Nanobody substitutions against the Roseovarius CsgBAC operon transcriptional regulatory protein

Target sequence: MLPDPEPSEANDIANACQSKPSKLKAHNAAVIAKLTAREFQIMDFIAKGERNKTIARLLGLSEHTIKLHVHNIFGKIGVDNRTSAARWYLSKNAQLEIE

Starting nanobody, numbered sequentially along the chain: QVQLVESGGGLVQAGDSLRLSCAASGRTSSTDNMGWFRQALGKEREFVAVILGSPGFTYYTDSVKGRFTISRDNAKNTVYLQMNSLKPEDTAVYYCARQGGDSDYFVYEEEAFAYWGQGTQVTVSS

Predicted complex (target, then binder):
């Protein structure tokens, strides 16, 4: 009934997010612990929709340095584009430790 | 400059709760990373909790996870540490810290923080 796998990618992501909440919390906590203070600053600007040139100006860094930080952030949080990074950062369901 | 003042420490019994407050004076930013560290007698200062960025990601050392909650009130320029189910092992001087240190360090490392309070004592008797 599924001749092509295109719809299953969303289901695979949803399944990974729903499987074993304690493992998901530990994974997100481990990812957060690998980010530097600078990387969190940059994530906040990305979530606000700022472009690299603007972020560079606001932080007093070169645009090349911002591109490198953004690349490293994406690798650490496991995304490959800016929209997904912003969603990860803003998601209340990204297992922020509330209790 | 920025000054941080902790309050809310005291002597309590095991199982009790306390809420620590850290009021900042001077320049404020709602996106600064803020944290709590503690130092027990004869031990090195250790990470307890941090609240990060605009949406407030939180991260805790394993020994307090599920018992302690860090939060902040940006309107009051204050960070809180709610400590529930206190144990004698939680006895320490608790320090509030605010970012501004070396941004290349991890968010739980002392070197990432430039501004520190003078500490408030928490003593948990059995």
């Amino acid at each position: 009934m599924l001749p092509d796998p295109e719809p299953s990618e969303a289901n695979d992501i949803a399944n990974a997010c729903q499987s074993k909440p304690s493992k998901l919390k530990a994974h997100n906590a481990a990812v957060i612990a690998k980010l530097t203070a600078r990387e969190f600053q940059i994530m906040d600007f990305i979530a606000k929709g700022e472009r690299n040139k603007t972020i560079a100006r606001l932080l007093g860094l070169s645009e090349h340095t911002i591109k490198l930080h953004v690349h490293n952030i994406f690798g650490k949080i496991g995304v490959d584009n800016r929209t997904s990074a912003a969603r990860w950062y803003l998601s209340k369901n990204a297992q922020l430790e509330i209790e | 400059q920025v000054q941080l003042v902790e309050s809310g420490g005291g002597l309590v019994q095991a199982g009790d709760s306390l809420r620590l407050s850290c009021a900042a004076s001077g320049r404020t930013s709602s996106t600064d990373n803020m944290g709590w560290f503690r130092q027990a007698l004869g031990k090195e200062r250790e990470f307890v909790a941090v609240i990060l960025g605009s949406p407030g990601f939180t991260y805790y050392t394993d020994s307090v996870k599920g018992r302690f909650t860090i939060s902040r009130d940006n309107a009051k320029n204050t960070v809180y540490l709610q400590m529930n189910s206190l144990k004698p092992e939680d006895t320490a001087v608790y320090y509030c810290a605010r970012q501004g240190g070396d941004s290349d360090y991890f968010v739980y490392e002392e070197e990432a923080f430039a501004y520190w309070g003078q500490g408030t004592q928490v003593t948990v008797s059995s």

All structures and binding effects here are model predictions, and experiments might show something different.

The first mutant combines L52F in CDR2 with D104G in CDR3 and is predicted to be deleterious. Neither it nor the starting nanobody is placed reliably on the target, so no contacts explain the difference. The starting sequence remains the template.

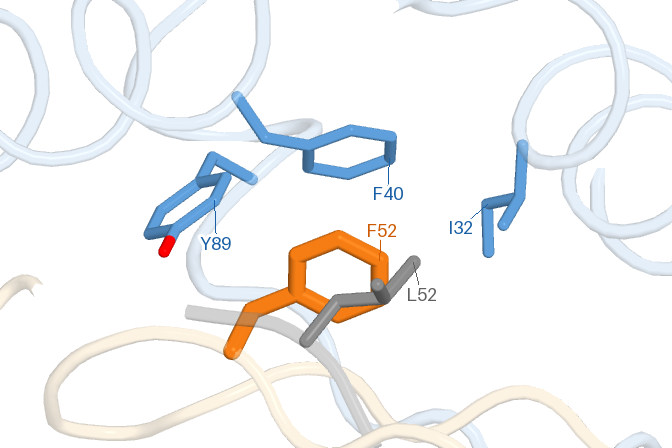
L52F is shown with target I32, F40 and Y89, with the old side chain gray, the new one orange and target residues blue. The close-ups each come from a single predicted structure, whose polar contacts are dashed; the text counts only contacts that most of the models share.

F57G with D104I lowers predicted affinity. The pair removes an aromatic ring from CDR2 and a charge from CDR3, but the binding mode is still too uncertain to interpret. Neither substitution is kept.

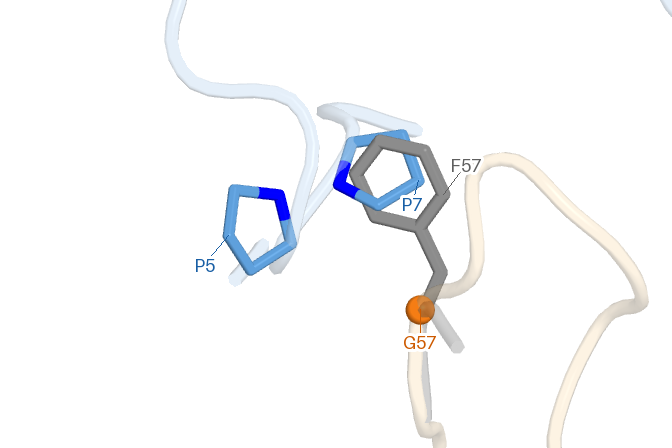
F57G is shown near target P5 and P7, with the old binder laid onto the new pose.

With F57V and Y59I, predicted binding is reduced. Two CDR2 aromatics become smaller, branched residues, again without a dependable placement on the target, and the template stays as it is.

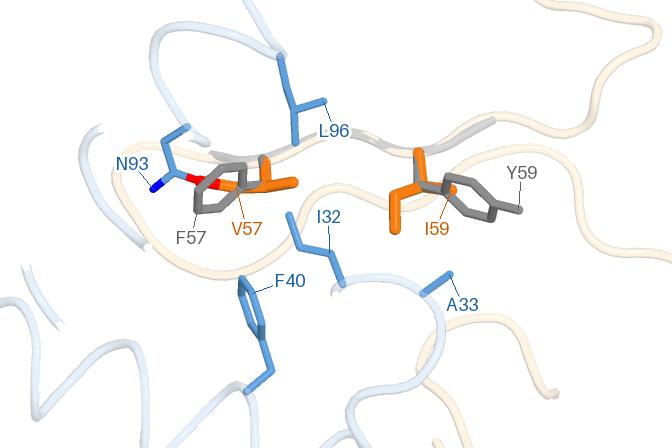
F57V and Y59I are shown with target I32, A33 and F40, with the old binder laid onto the new pose.

P55F in CDR2 with G101S in CDR3 is predicted to be beneficial and becomes the template. The nanobody now has a defined binding mode. F55 rests against target D44, A47, K48, Y89, L90 and N93, and its backbone hydrogen bonds to N93, while S101 only grazes target R38 and Q41. The broad nonpolar contact makes the ring a plausible anchor, although the two substitutions are not tested separately.

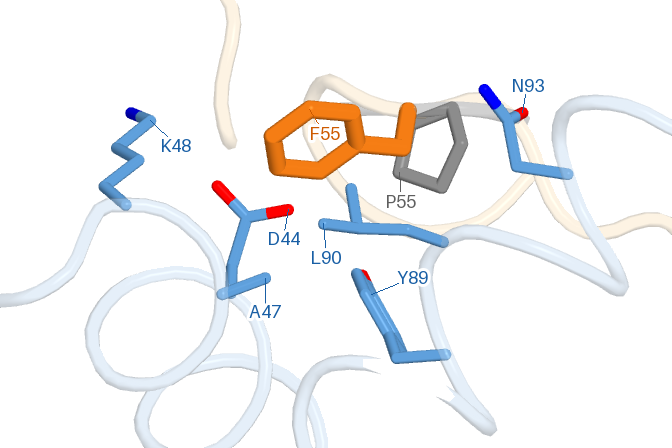
P55F is shown with target D44, A47, K48, Y89, L90 and N93.

The CDR3 pair D102S and F106L is predicted to strengthen binding and is carried forward. D102 gives up a salt bridge to target R38, leaving a serine that brushes R38 and Q41, but binder D104 takes over the pairing. L106 lies against target K34 as the phenylalanine did, and binder Y59 loses contact with target I32. The arginine may be better served from position 104, though either substitution could account for the gain.

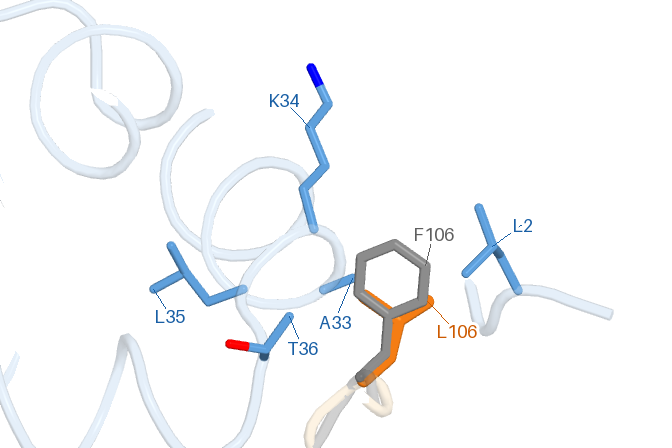
F106L is shown with target A33, K34, L35 and T36.

Q99K with Y105L, both in CDR3, is inferior by the score and is dropped. Q99 lightly touches target A37, whereas the lysine finds no stable partner. L105 preserves the backbone hydrogen bond to A37, but the salt bridge from binder D104 to target R38 disappears. Added positive charge might disturb that pairing, but its effect cannot be separated from that of the leucine.

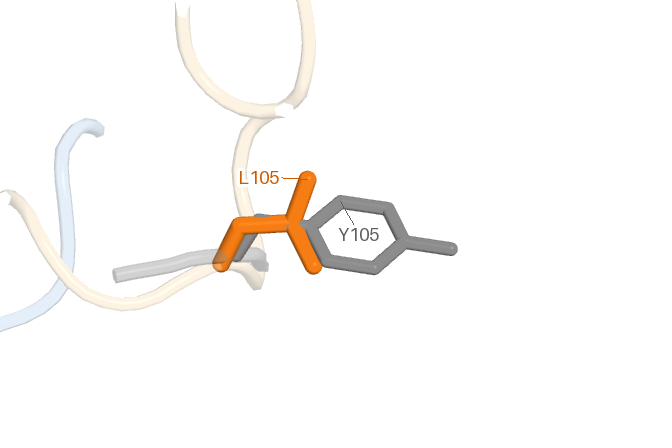
Y105L is shown, with no target residue close enough to be drawn.

V107I in CDR3 is predicted to be neutral, and the template keeps valine. Both residues make a backbone hydrogen bond to target L35. The extra carbon of isoleucine reaches target I32, but this added nonpolar contact brings no clear advantage here.

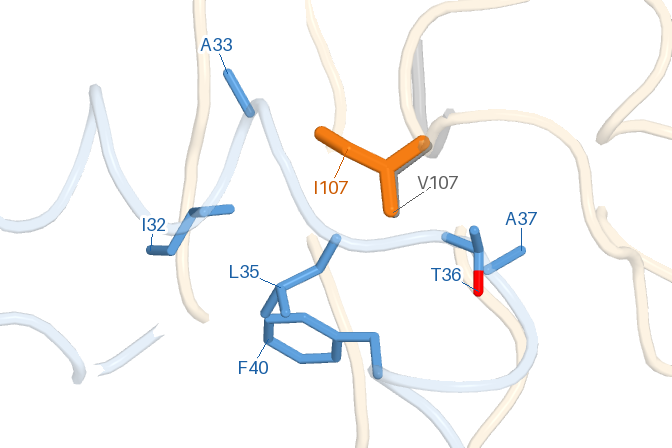
V107I is shown with target I32, L35, A37 and F40.

Predicted affinity is lower with L106P, which is set aside. Leucine lies against target K34, while proline only skims A33, L35 and T36. Binder D104 also loses its salt bridge to target R38, suggesting that the constrained backbone alters how this version of CDR3 presents its acid.

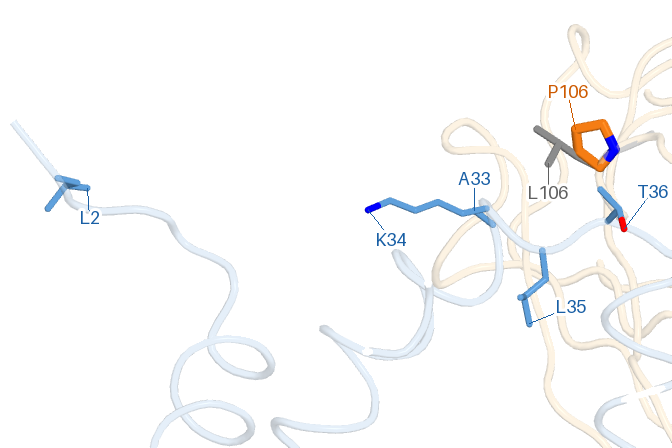
L106P is shown with target A33, K34, L35 and T36.

Y105F leaves predicted binding essentially unchanged and is not adopted. This residue hydrogen bonds to target A37 through its backbone, which phenylalanine does equally well. The tyrosine hydroxyl appears dispensable.

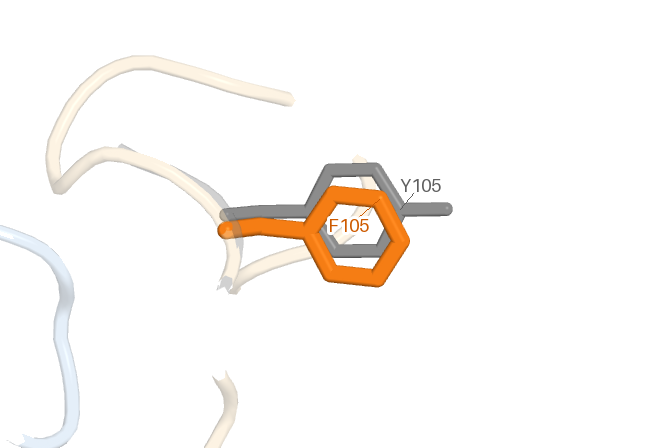
Y105F is shown, with no target residue close enough to be drawn.

G53I in CDR2 with Y105W is predicted to be strongly deleterious and is discarded. In the template, G53 just touches target F40, D44 and Y89, and Y105 holds its backbone bond to A37. The mutant has no reliable binding mode. Crowding where the glycine approaches the target is a reasonable explanation, but the larger tryptophan could also contribute.

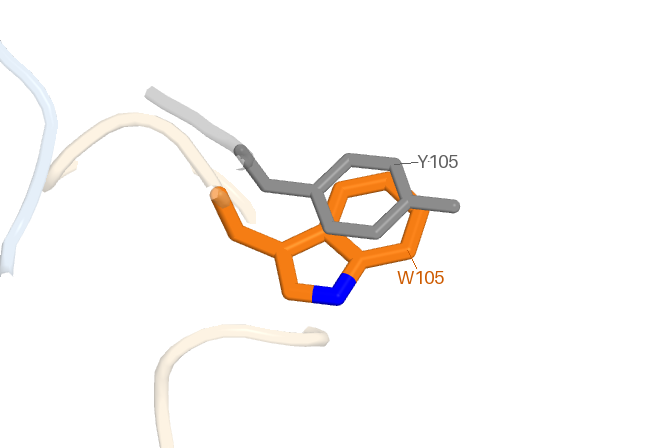
Y105W is shown, with no target residue close enough to be drawn.

D32N in CDR1 with S54D in CDR2 is predicted to be neutral, so the template stands. Binder residue 32 makes no lasting target contact in either form. S54 hydrogen bonds to target D44 and K48. Aspartate keeps the backbone bond to D44 and forms a salt bridge with K48, but also puts negative charge beside D44. Attraction and repulsion may roughly cancel.

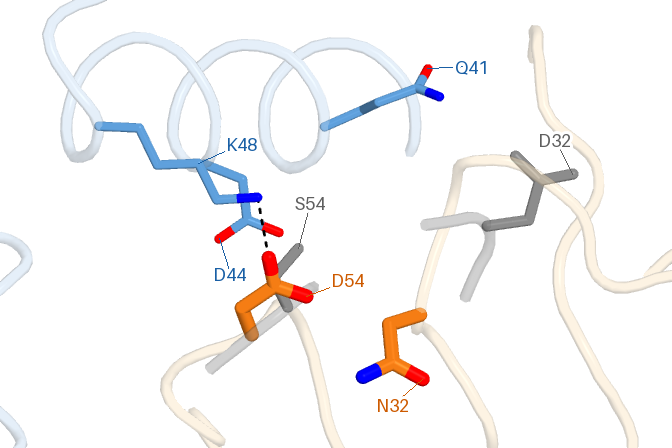
S54D and D32N are shown with target Q41, D44 and K48.

G100D with V107I improves predicted binding, and both CDR3 substitutions enter the template. D100 grazes target A37 where glycine had no steady contact, and I107 again adds target I32 while keeping its backbone bond to L35. Binder Q99 settles against A37 and S101 gains a backbone hydrogen bond to R38, although the D104 salt bridge is lost. Since V107I alone was neutral, the gain probably depends on G100D, perhaps through a change in loop shape.

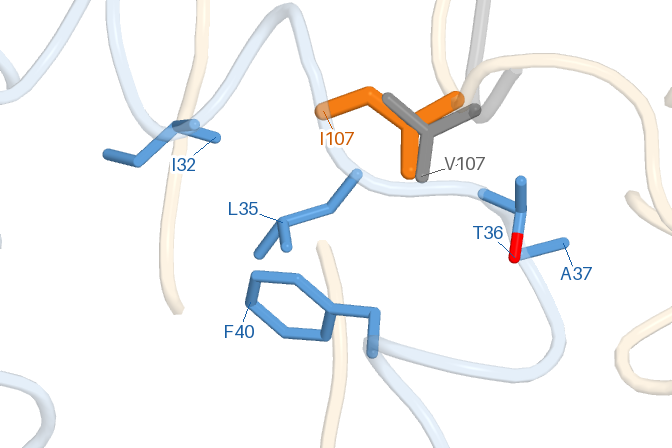
V107I is shown with target I32, L35, A37 and F40.

G53Y is predicted to weaken binding and is not retained. Glycine sits close to target F40, D44 and Y89, but tyrosine makes no stable contact and the nanobody shifts. Binder S54 loses its backbone bond to D44 and its hydrogen bond to K48. New contacts from S54 to D44 and from binder I107 to F40 do not compensate. There seems to be too little room at position 53 for a large side chain.

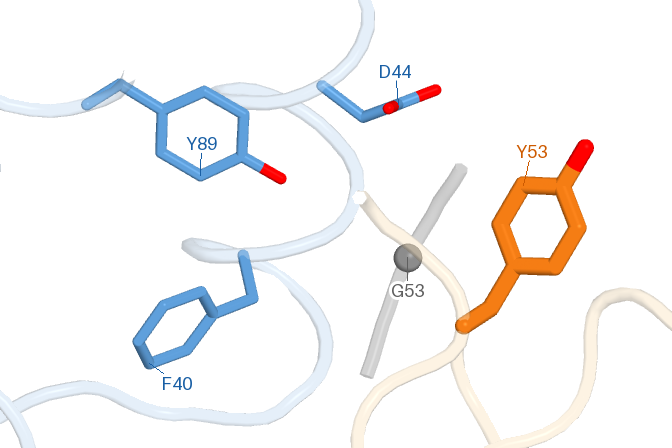
G53Y is shown with target F40, D44 and Y89.

Predicted affinity is about the same with F57L, and phenylalanine stays. The ring covers target I32, F40 and Y89. Leucine keeps F40 and Y89 and trades I32 for K92 and N93, suggesting that this patch accepts nonpolar bulk without requiring an aromatic.

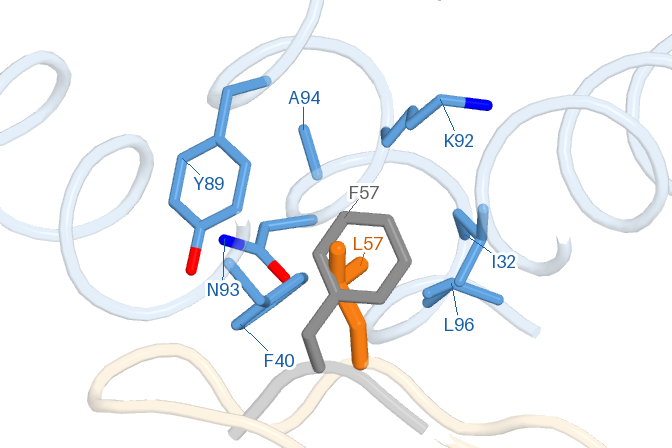
F57L is shown with target I32, F40, Y89, K92 and N93.

G53F with S101G greatly reduces predicted binding and is rejected. The nanobody shifts, with F53 only brushing target D44 and K48. G101 still has a backbone hydrogen bond to target R38 but loses the serine's contact with Q41. Binder S54, Q99 and L106 lose their contacts with K48, A37 and T36, respectively, while binder T31 and I107 reach F45 and F40. This fits crowding at position 53, though removing the serine may add to the cost.

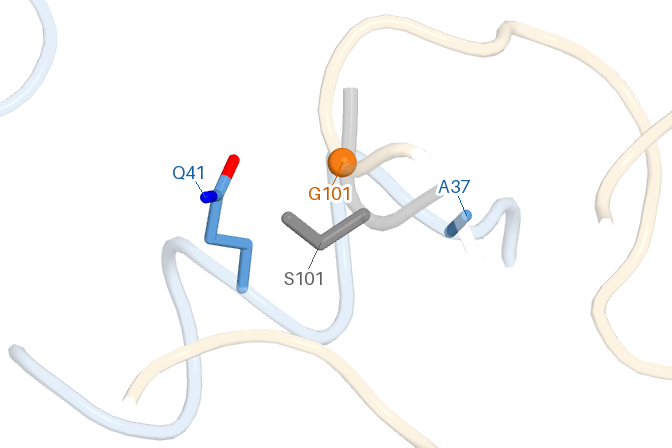
S101G is shown with target A37 and Q41.

L52I is superior by the score and joins the template. Both isomers contact target F40, and the visible changes are elsewhere. Binder F57 gains target W88, Y59 moves from A33 to I32, and I107 reaches F40. Branching nearer the backbone may help seat these neighbors on the hydrophobic surface.

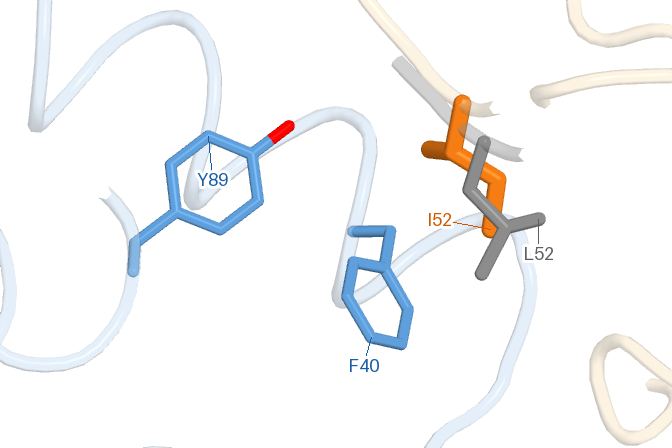
L52I is shown with target F40 and Y89.

G56D in CDR2 with L106P is predicted to be beneficial, and both are kept. Position 56 has no persistent target contact before or after. Proline replaces leucine's packing against target K34, L35 and T36 with light touches on A33, L35 and T36. Binder F57 gains target H27, S103 forms a backbone hydrogen bond to A37, and I107 gains contact with I32 while losing its backbone bond to L35. L106P was deleterious earlier, but this template has no D104 salt bridge to lose. That difference, or G56D itself, may explain the result.

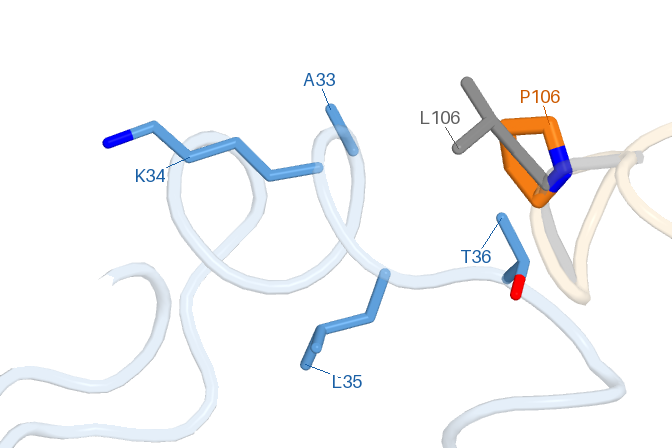
L106P is shown with target A33, K34, L35 and T36.

With I107L, predicted affinity is much lower, and isoleucine is retained. Leucine still meets target A37 and F40 but misses I32. Binder F57 loses target H27 and W88 while gaining K92, and Q99 loses A37. Because valine was comparable to isoleucine in an earlier template, branching next to the backbone may matter more here than size.

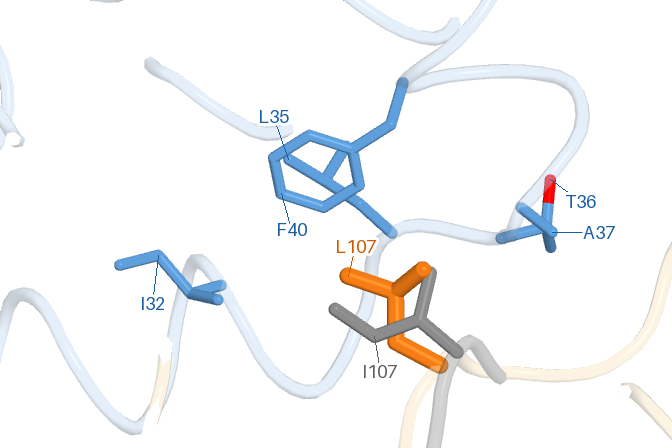
I107L is shown with target I32, L35, A37 and F40.

The best design carries L52I, P55F, G56D, G100D, G101S, D102S, L106P and V107I. It has a confidently modelled interface and is predicted to bind far better than the starting nanobody.

Final sequence: QVQLVESGGGLVQAGDSLRLSCAASGRTSSTDNMGWFRQALGKEREFVAVIIGSFDFTYYTDSVKGRFTISRDNAKNTVYLQMNSLKPEDTAVYYCARQDSSSDYPIYEEEAFAYWGQGTQVTVSS

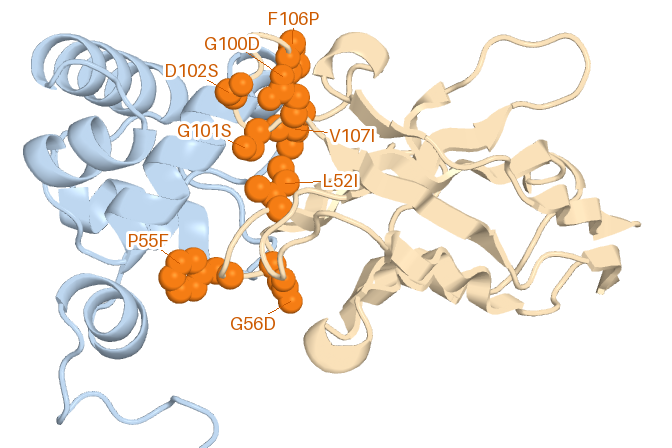
The final complex is shown with the target pale blue, the binder pale orange and side chains that differ from the start as orange spheres.

The predictions favor nonpolar coverage of the target's helical surface around I32, F40 and Y89. Binder I52 and I107 meet F40 and both score better than leucine. F57 spans target H27, I32, F40, W88 and Y89, though leucine was tolerated there, and binder Y59 and Y108 add aromatic contact with I32. A large hydrophobic residue at binder position 55 suits the patch formed by target A47, K48, Y89 and L90.

The polar contacts favor small side chains and an accessible backbone. Binder S54 hydrogen bonds to target D44 and K48, with no predicted gain from the mutant carrying aspartate there. S101 bonds to target Q41, and the backbones of S101, S103 and Y105 pair with target A37 and R38, so the final design does without a salt bridge to R38. The predictions argue against bulk in place of G53 and against leucine at 107, and they suggest judging proline at 106 afresh in each template.